The binder covered a surface of an Arabidopsis cystatin-like protein made mostly of loops, with strand residues contributing to a hydrophobic patch and charged groups lying nearby. It was a 64-residue minibinder with three helices, the first of which supplied most of the interface.

Target sequence: MACEVDTDLSKAGDSTGFNPPLPKKPKINAEKTDLDAMVLPGLCPAGDRMLRYGKLSDPEYVRQRQVFDDQFEDSEGFDVEWDSFDYKFFAMKFEWAGEGDLDYTRSNLELRTLLIDAAMRDHDDDYDTKLEFVDYVSANVMPCKGYMFYITFWAKDLSSPNPEPKLYQAKMRKFF

Starting binder sequence: MSIAMIMFYLAQLLANANAEAKEENLSDEEIIDKVIDYFSKFIDPLSDEEKEKFRKELKKKLEQ

Predicted starting complex, target first:
Amino acid sequence: MACEVDTDLSKAGDSTGFNPPLPKKPKINAEKTDLDAMVLPGLCPAGDRMLRYGKLSDPEYVRQRQVFDDQFEDSEGFDVEWDSFDYKFFAMKFEWAGEGDLDYTRSNLELRTLLIDAAMRDHDDDYDTKLEFVDYVSANVMPCKGYMFYITFWAKDLSSPNPEPKLYQAKMRKFF
Amino acid sequence: MSIAMIMFYLAQLLANANAEAKEENLSDEEIIDKVIDYFSKFIDPLSDEEKEKFRKELKKKLEQ
């Protein structure tokens, strides 16, 4: 499965693509010490919901999958009505990952902060801005030889004569 | 990768592979094998022992 990494800061009106730097290939096989200790919890919790794996033979799954696919495509990966689905899809809400699920050295909060900082730094380099983070909104994640993250957040450009918070959307791929 | 990261990644790949299967008669075991083999080949190599442990865990997820 091939993935392209691109960041689109669409709230700014004249936003252009954002190309995060290629991460180094992660070191493989770290922290494999005891296979019996790797028994993981069962179903994938999603807030207060339990999501099922669907099959193409299940008409309700096919119906919900089409709705999900349309939302994901129409929003370019950024906006999904997660609470309306009973099935697990190829992408998920960032907050549904448990600690340690997405990165072996960082908490999910630290990972999200790293990704937002990288997105702002790359935007600053490309457009000679000085973005300052204001507030997190949401994120979606999917596997893509690593993970692809679709992050929405507020930031303001301190180089502007009258800086006001604007909404940014960043599509970021992080390799392991 | 930690074992927790591997299991989480495999489970997410499973959701995608299960949804994208073109042949409606693929068994759960065949789908699981594809996911594990893809991961081992392209993401992080797995030993035969690790593959068998993950195979069992993914089967549990599909049965829930």

All structures and changes in binding were computed, and none was checked by experiment. Each round made substitutions in the template, the best binder up to that point.

Round 1 combined M5F and N18G in helix 1. M5 had rested against target residues D101 to Y104 and F176, while N18 had hydrogen-bonded to the backbone of target G54. The predicted result was a large decrease in binding. The variant could not be placed reliably on the target. A rigid ring may have fitted poorly where methionine could bend, and glycine both removed a hydrogen-bonding side chain and tends to weaken helices.

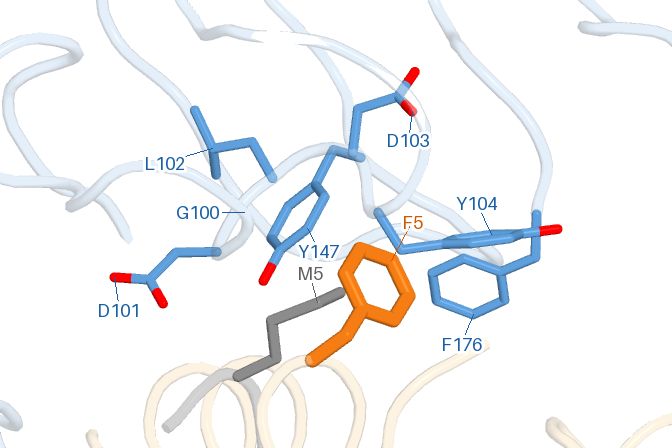
M5F near target L102, Y104 and F176, with the old side chain in gray, the new one in orange and target residues in blue. Only one of the repeated predictions is pictured each time, with dashes for its possible hydrogen bonds; the discussion ignores those that don't recur across predictions.

Round 2 paired M5K, at the same largely hydrophobic contact, with E57W in helix 3, where glutamate had only grazed target L40. The change was predicted to hurt binding severely. No dependable complex emerged. The cost of burying a lysine charge was a plausible cause, although the bulky tryptophan could also have contributed.

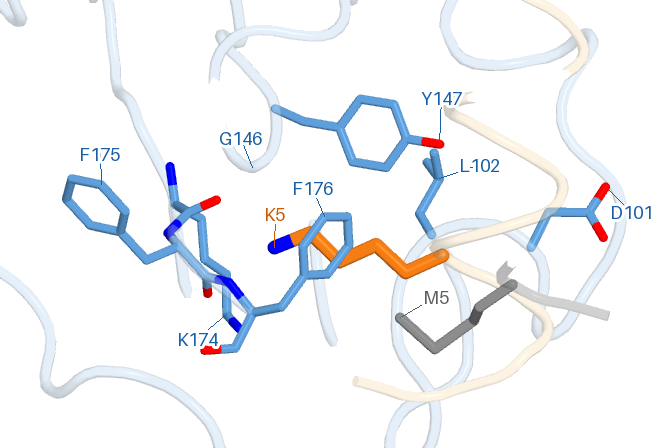
M5K overlaid on the template's pose, near target L102, Y147 and F176.

Round 3 introduced F8A and D44P. F8, in helix 1, had lain against target M92, A97, D101, L102 and Y147. D44, in a loop, had touched target I28 and formed a salt bridge with target K32. Predicted binding moved sharply downward, and the binder's position became uncertain. Alanine probably left hydrophobic surface uncovered, while proline removed a charge and constrained the loop.

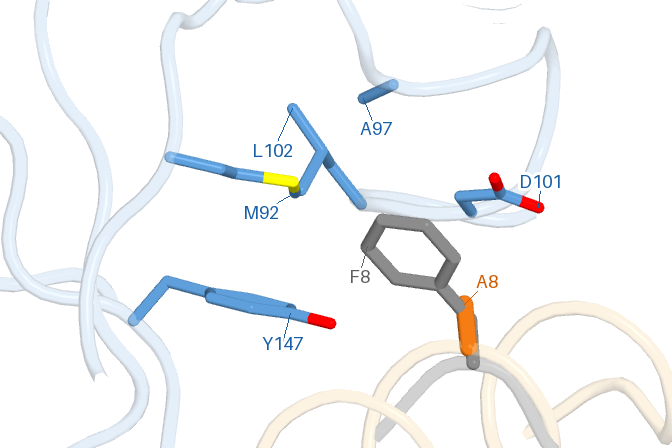
F8A among target M92, A97, L102 and Y147.

Round 4 tested I3W and Q12M in helix 1. I3 had contacted target M38, and Q12 had hydrogen-bonded to the target backbone at F89 and F90 while touching M92 and P143. In the model, the pair appeared to boost binding, and both entered the template. The binder shifted, leaving W3 without a stable partner and M12 against target A91, M92 and P143. Methionine may have suited these nonpolar neighbors, but its effect could not be separated from that of W3.

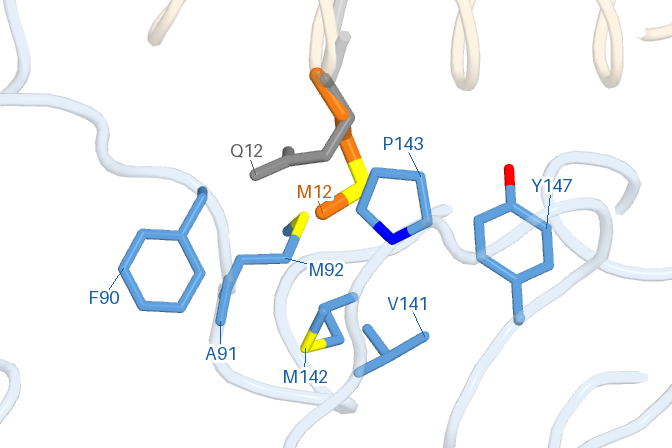
Q12M beside target F90, A91, M92 and P143.

Round 5 made D44Y and K61A. D44 now had no consistent contact, while K61, in helix 3, leaned on target Y53. The computed change in binding was essentially none, so the template was kept. Y44 found no lasting partner, and A61 only brushed target L43 and Y53. Contacts gained elsewhere, including a salt bridge from binder E20 to target R65, may have offset the lost packing.

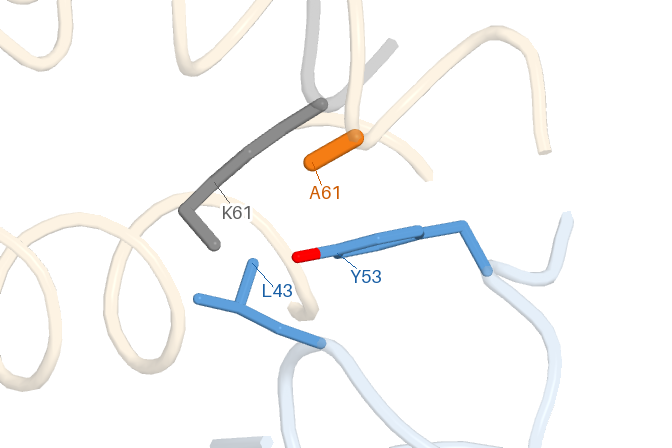
K61A beside target L43 and Y53.

Round 6 brought Y9N and K22N into helix 1. Y9 had fitted against target P143, G146, Y147 and F176 and hydrogen-bonded to the backbone of target K145, while K22 had touched target S57. The change was expected to hurt binding badly. The model settled on no reliable arrangement, perhaps because asparagine was too small and polar to replace the tyrosine ring.

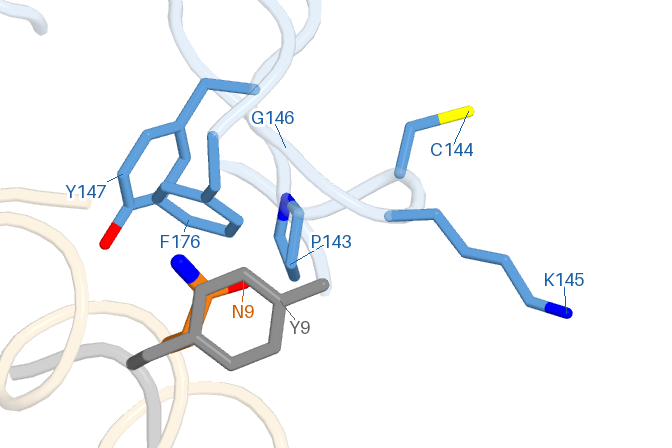
Y9N overlaid on the template's pose, near target P143, K145, Y147 and F176.

Round 7 combined F8M and K61D. F8 still occupied the patch around target M92, L102 and Y147, and K61 still lay on target Y53. The predicted direction of binding was upward, and both substitutions were carried forward. In a shifted pose, M8 met target M92, W96 and A97. D61 kept the Y53 contact, added a hydrogen bond to it and formed a salt bridge with target K88. The flexible methionine, the complementary charge or both could have accounted for the gain.

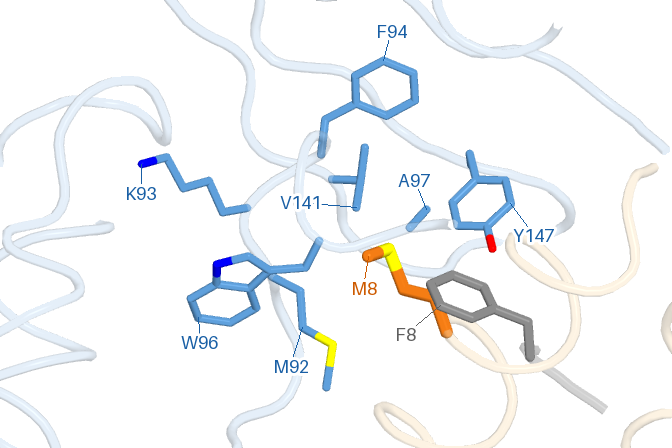
F8M among target M92, W96, A97 and Y147.

Round 8 tested A15Y and N18D in helix 1. A15 had sat against target Y53, K88 and F89, while N18 had touched target Y53 and K55 and made hydrogen bonds with G54 and K55. By the calculation, the pair appeared to compromise binding greatly. No trustworthy pose was found. Tyrosine may have overfilled the alanine's space, and aspartate lacked the amide that could donate a hydrogen bond to a backbone carbonyl.

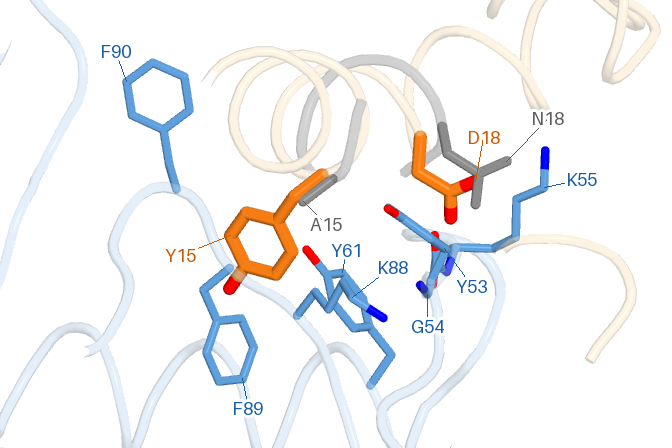
A15Y and N18D overlaid on the template's pose, near target Y53, G54, K88 and F89.

Round 9 paired M12Q with K22D. M12 had been surrounded by target F90 to M92, V141 to P143 and Y147, whereas K22 by now had no persistent contact. The predicted effect was an increase in binding, and this variant became the template. The binder shifted again, with Q12 hydrogen-bonding to target Y147 and the backbone of F90 and V141. D22 formed a salt bridge with target K55 and a hydrogen bond with target S57, a plausible benefit of reversing its charge. Since glutamine and methionine had each replaced the other in a favorable pair, the preference at position 12 remained unresolved.

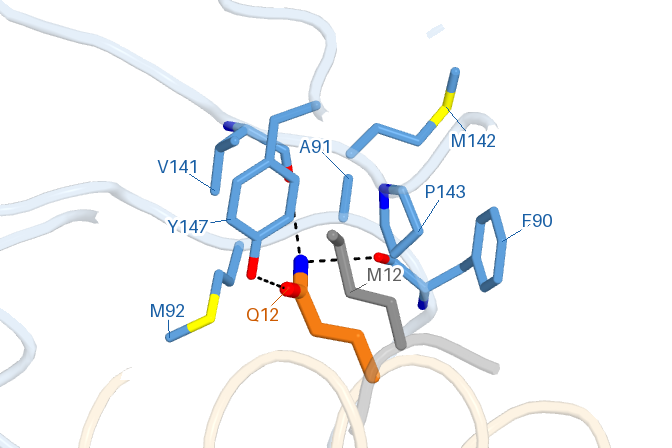
M12Q among target F90, M92, V141, P143 and Y147.

Round 10 made Y38F and D61E. Y38, in helix 2, had no regular target partner, while D61 touched and hydrogen-bonded to target Y53. The change was predicted to hurt binding substantially. Yet E61 retained both interactions and added a salt bridge with target K88, and F38 stayed out of the interface. Binder Y9 lost its hydrogen bond to target G146 but gained one to Y147. The contacts did not explain so large a loss.

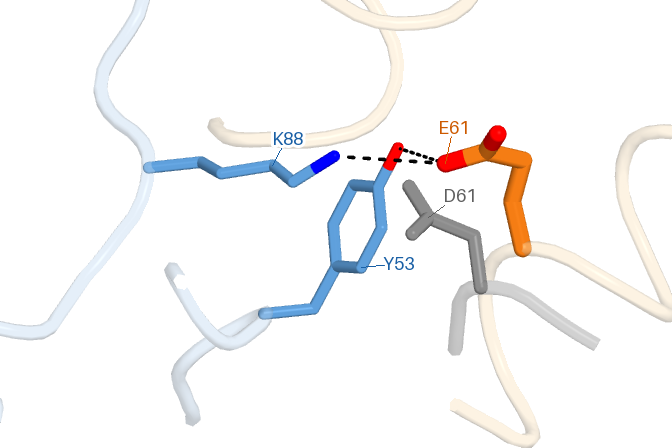
D61E beside target Y53 and K88.

Round 11 introduced Y9L and I43F. Y9 had contacted target P143, Y147 and F176 and hydrogen-bonded to the G146 backbone, while I43, in helix 2, had met target K145 and F176. Modelled binding went steeply downward. In the altered pose, L9 kept only P143 and Y147, F43 kept only F176, and binder Q12 lost its hold on target Y147. Together with round 6, this suggested that position 9 benefited from tyrosine's reach and hydroxyl group, though neither round isolated it.

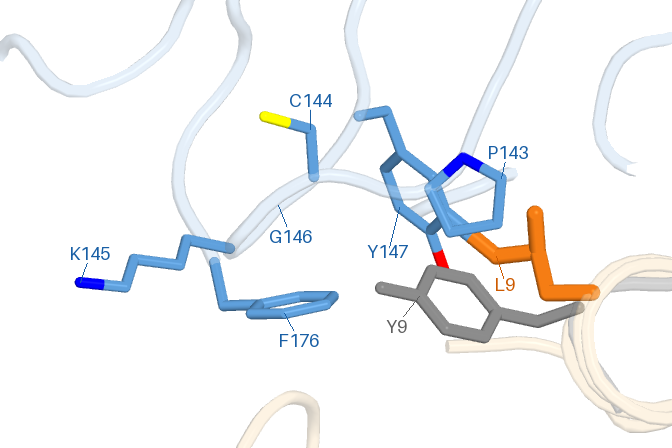
Y9L beside target P143, G146, Y147 and F176.

Round 12 tested M5L and E23D in helix 1. M5 now lay among target L40, P41, L102 and Y147, and E23 scarcely reached target L56. In the prediction, the pair appeared to weaken binding. The binder moved, with L5 touching target L102, Y147 and F176 but neither L40 nor P41, and D23 making no stable contact. Leucine preserved hydrophobicity, so its shorter, branched shape may have been the difficulty.

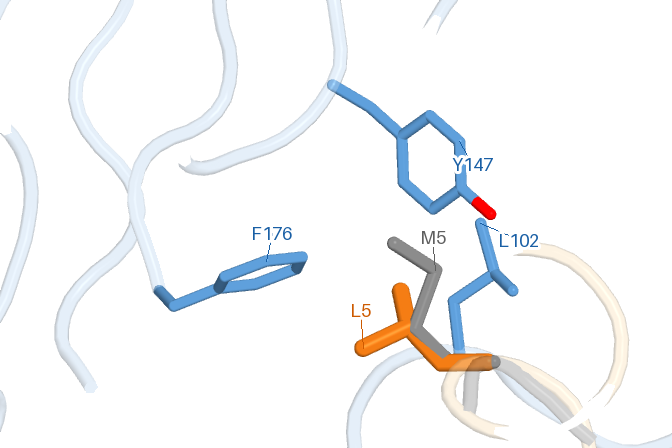
M5L near target L102, Y147 and F176, with the template overlaid on the variant's pose.

Round 13 combined M8L and A19T in helix 1. M8 had reached target P41, L43, M92, F94 and Y147. A19 had touched target Y61 and made main-chain hydrogen bonds with target G54 and L56. The computed change in binding was a large decrease. The pose shifted, and L8 retained only M92 and Y147, while T19 gained packing against L56 but lost the G54 bond. Leucine probably filled the patch less well, and the branched threonine may have displaced the helix.

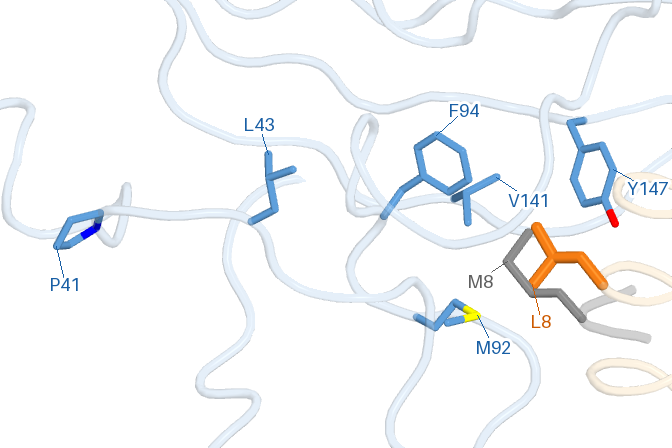
M8L among target P41, L43, M92, F94 and Y147.

Round 14 paired M1V with Y38F. The terminal M1 had touched target L40, while Y38 lay outside the interface. The change was predicted to hurt binding. The binder repositioned, V1 met target F176 instead, and binder M8 lost target F94 and Y147. F38 again had no steady partner. Its presence in two unfavorable pairs raised the possibility of an indirect effect through the binder's own fold.

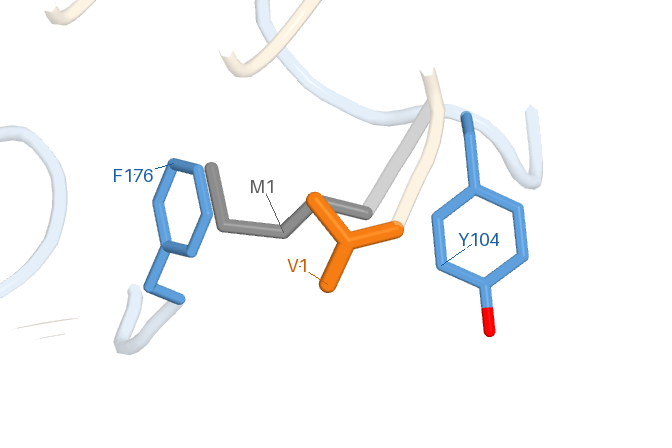
M1V near target Y104 and F176, with the template overlaid on the variant's pose.

Round 15 made M5E and N18D. M5 had nestled against target L40, P41, L102 and Y147, and N18 had touched target Y53 and bonded to the G54 backbone. The expected direction of binding was strongly downward. The complex could not be modelled with confidence. Glutamate probably paid a penalty among nonpolar groups, and aspartate again removed a hydrogen-bond donor.

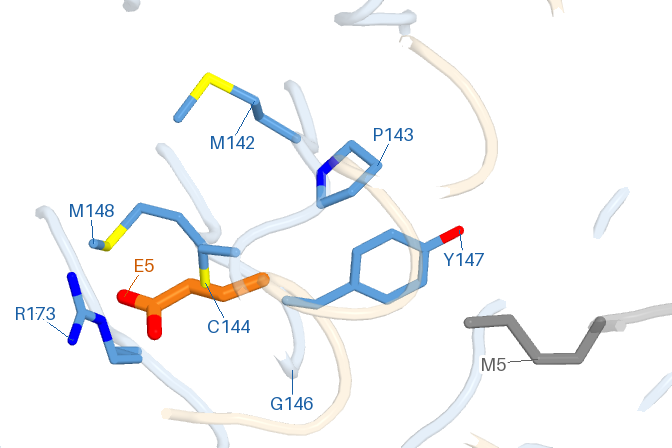
M5E overlaid on the template's pose, near target P143, G146 and Y147.

Round 16 tested L13E and D22F in helix 1. L13 had covered target F90 and P143, while D22 had engaged target K55 and S57. According to the model, the pair appeared to compromise binding severely. No convincing bound arrangement remained. Both substitutions plausibly mismatched their surroundings, one placing charge on a hydrophobic surface and the other replacing a salt bridge partner with a nonpolar ring.

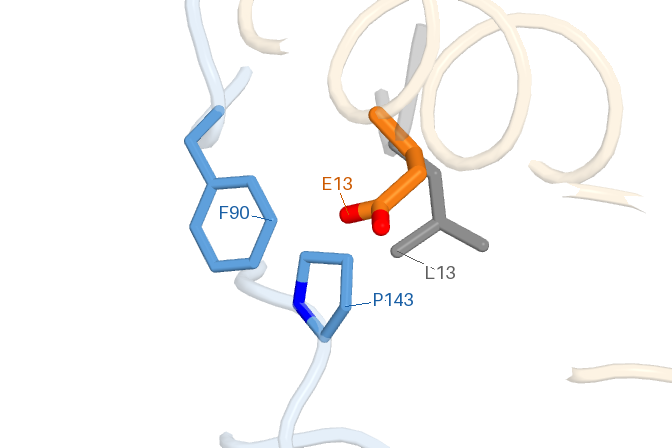
L13E overlaid on the template's pose, beside target F90 and P143.

The best design overall was the template from round 9, which was predicted to bind far better than the start and gave a confidently modelled interface. It carried I3W, F8M, K22D and K61D, with position 12 restored to glutamine.

Final binder sequence: MSWAMIMMYLAQLLANANAEADEENLSDEEIIDKVIDYFSKFIDPLSDEEKEKFRKELKKDLEQ

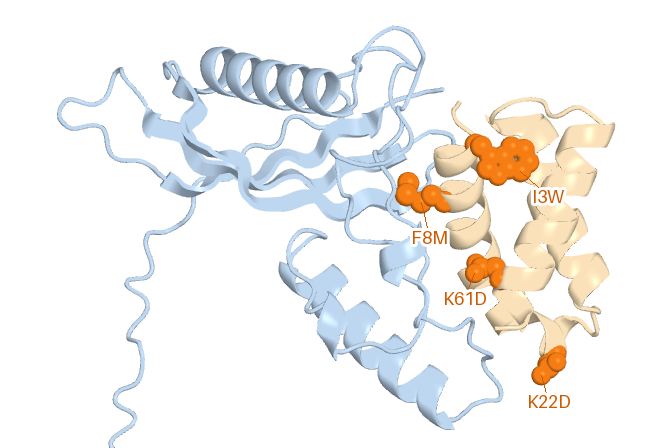
The final complex, with the target in pale blue, the binder in pale orange and side chains that differ from the start as orange spheres.

Against this target, the predictions favored a first helix with flexible hydrophobic side chains at positions 5 and 8. Methionine at both reached a patch that included target P41, M92, L102 and Y147. Binder Y9 combined aromatic packing with a hydrogen bond to the target backbone, and L13 covered target F90 and P143. Position 12 accepted methionine or glutamine, the latter adding hydrogen bonds. Farther along, the favored design kept small alanines at 15 and 19 and an amide at 18. It placed aspartate at 22, facing target K55 and S57, and at 61 in helix 3, facing target Y53.

The predictions disfavored variants with charge at binder positions 5 or 13, a ring at 5, leucine at 5 or 8, alanine at 8, smaller residues at 9, or added bulk at 15 or 19. Even the conservative pair Y38F and D61E fared poorly. Because every substitution was tested alongside another, these preferences remained inferences about individual positions.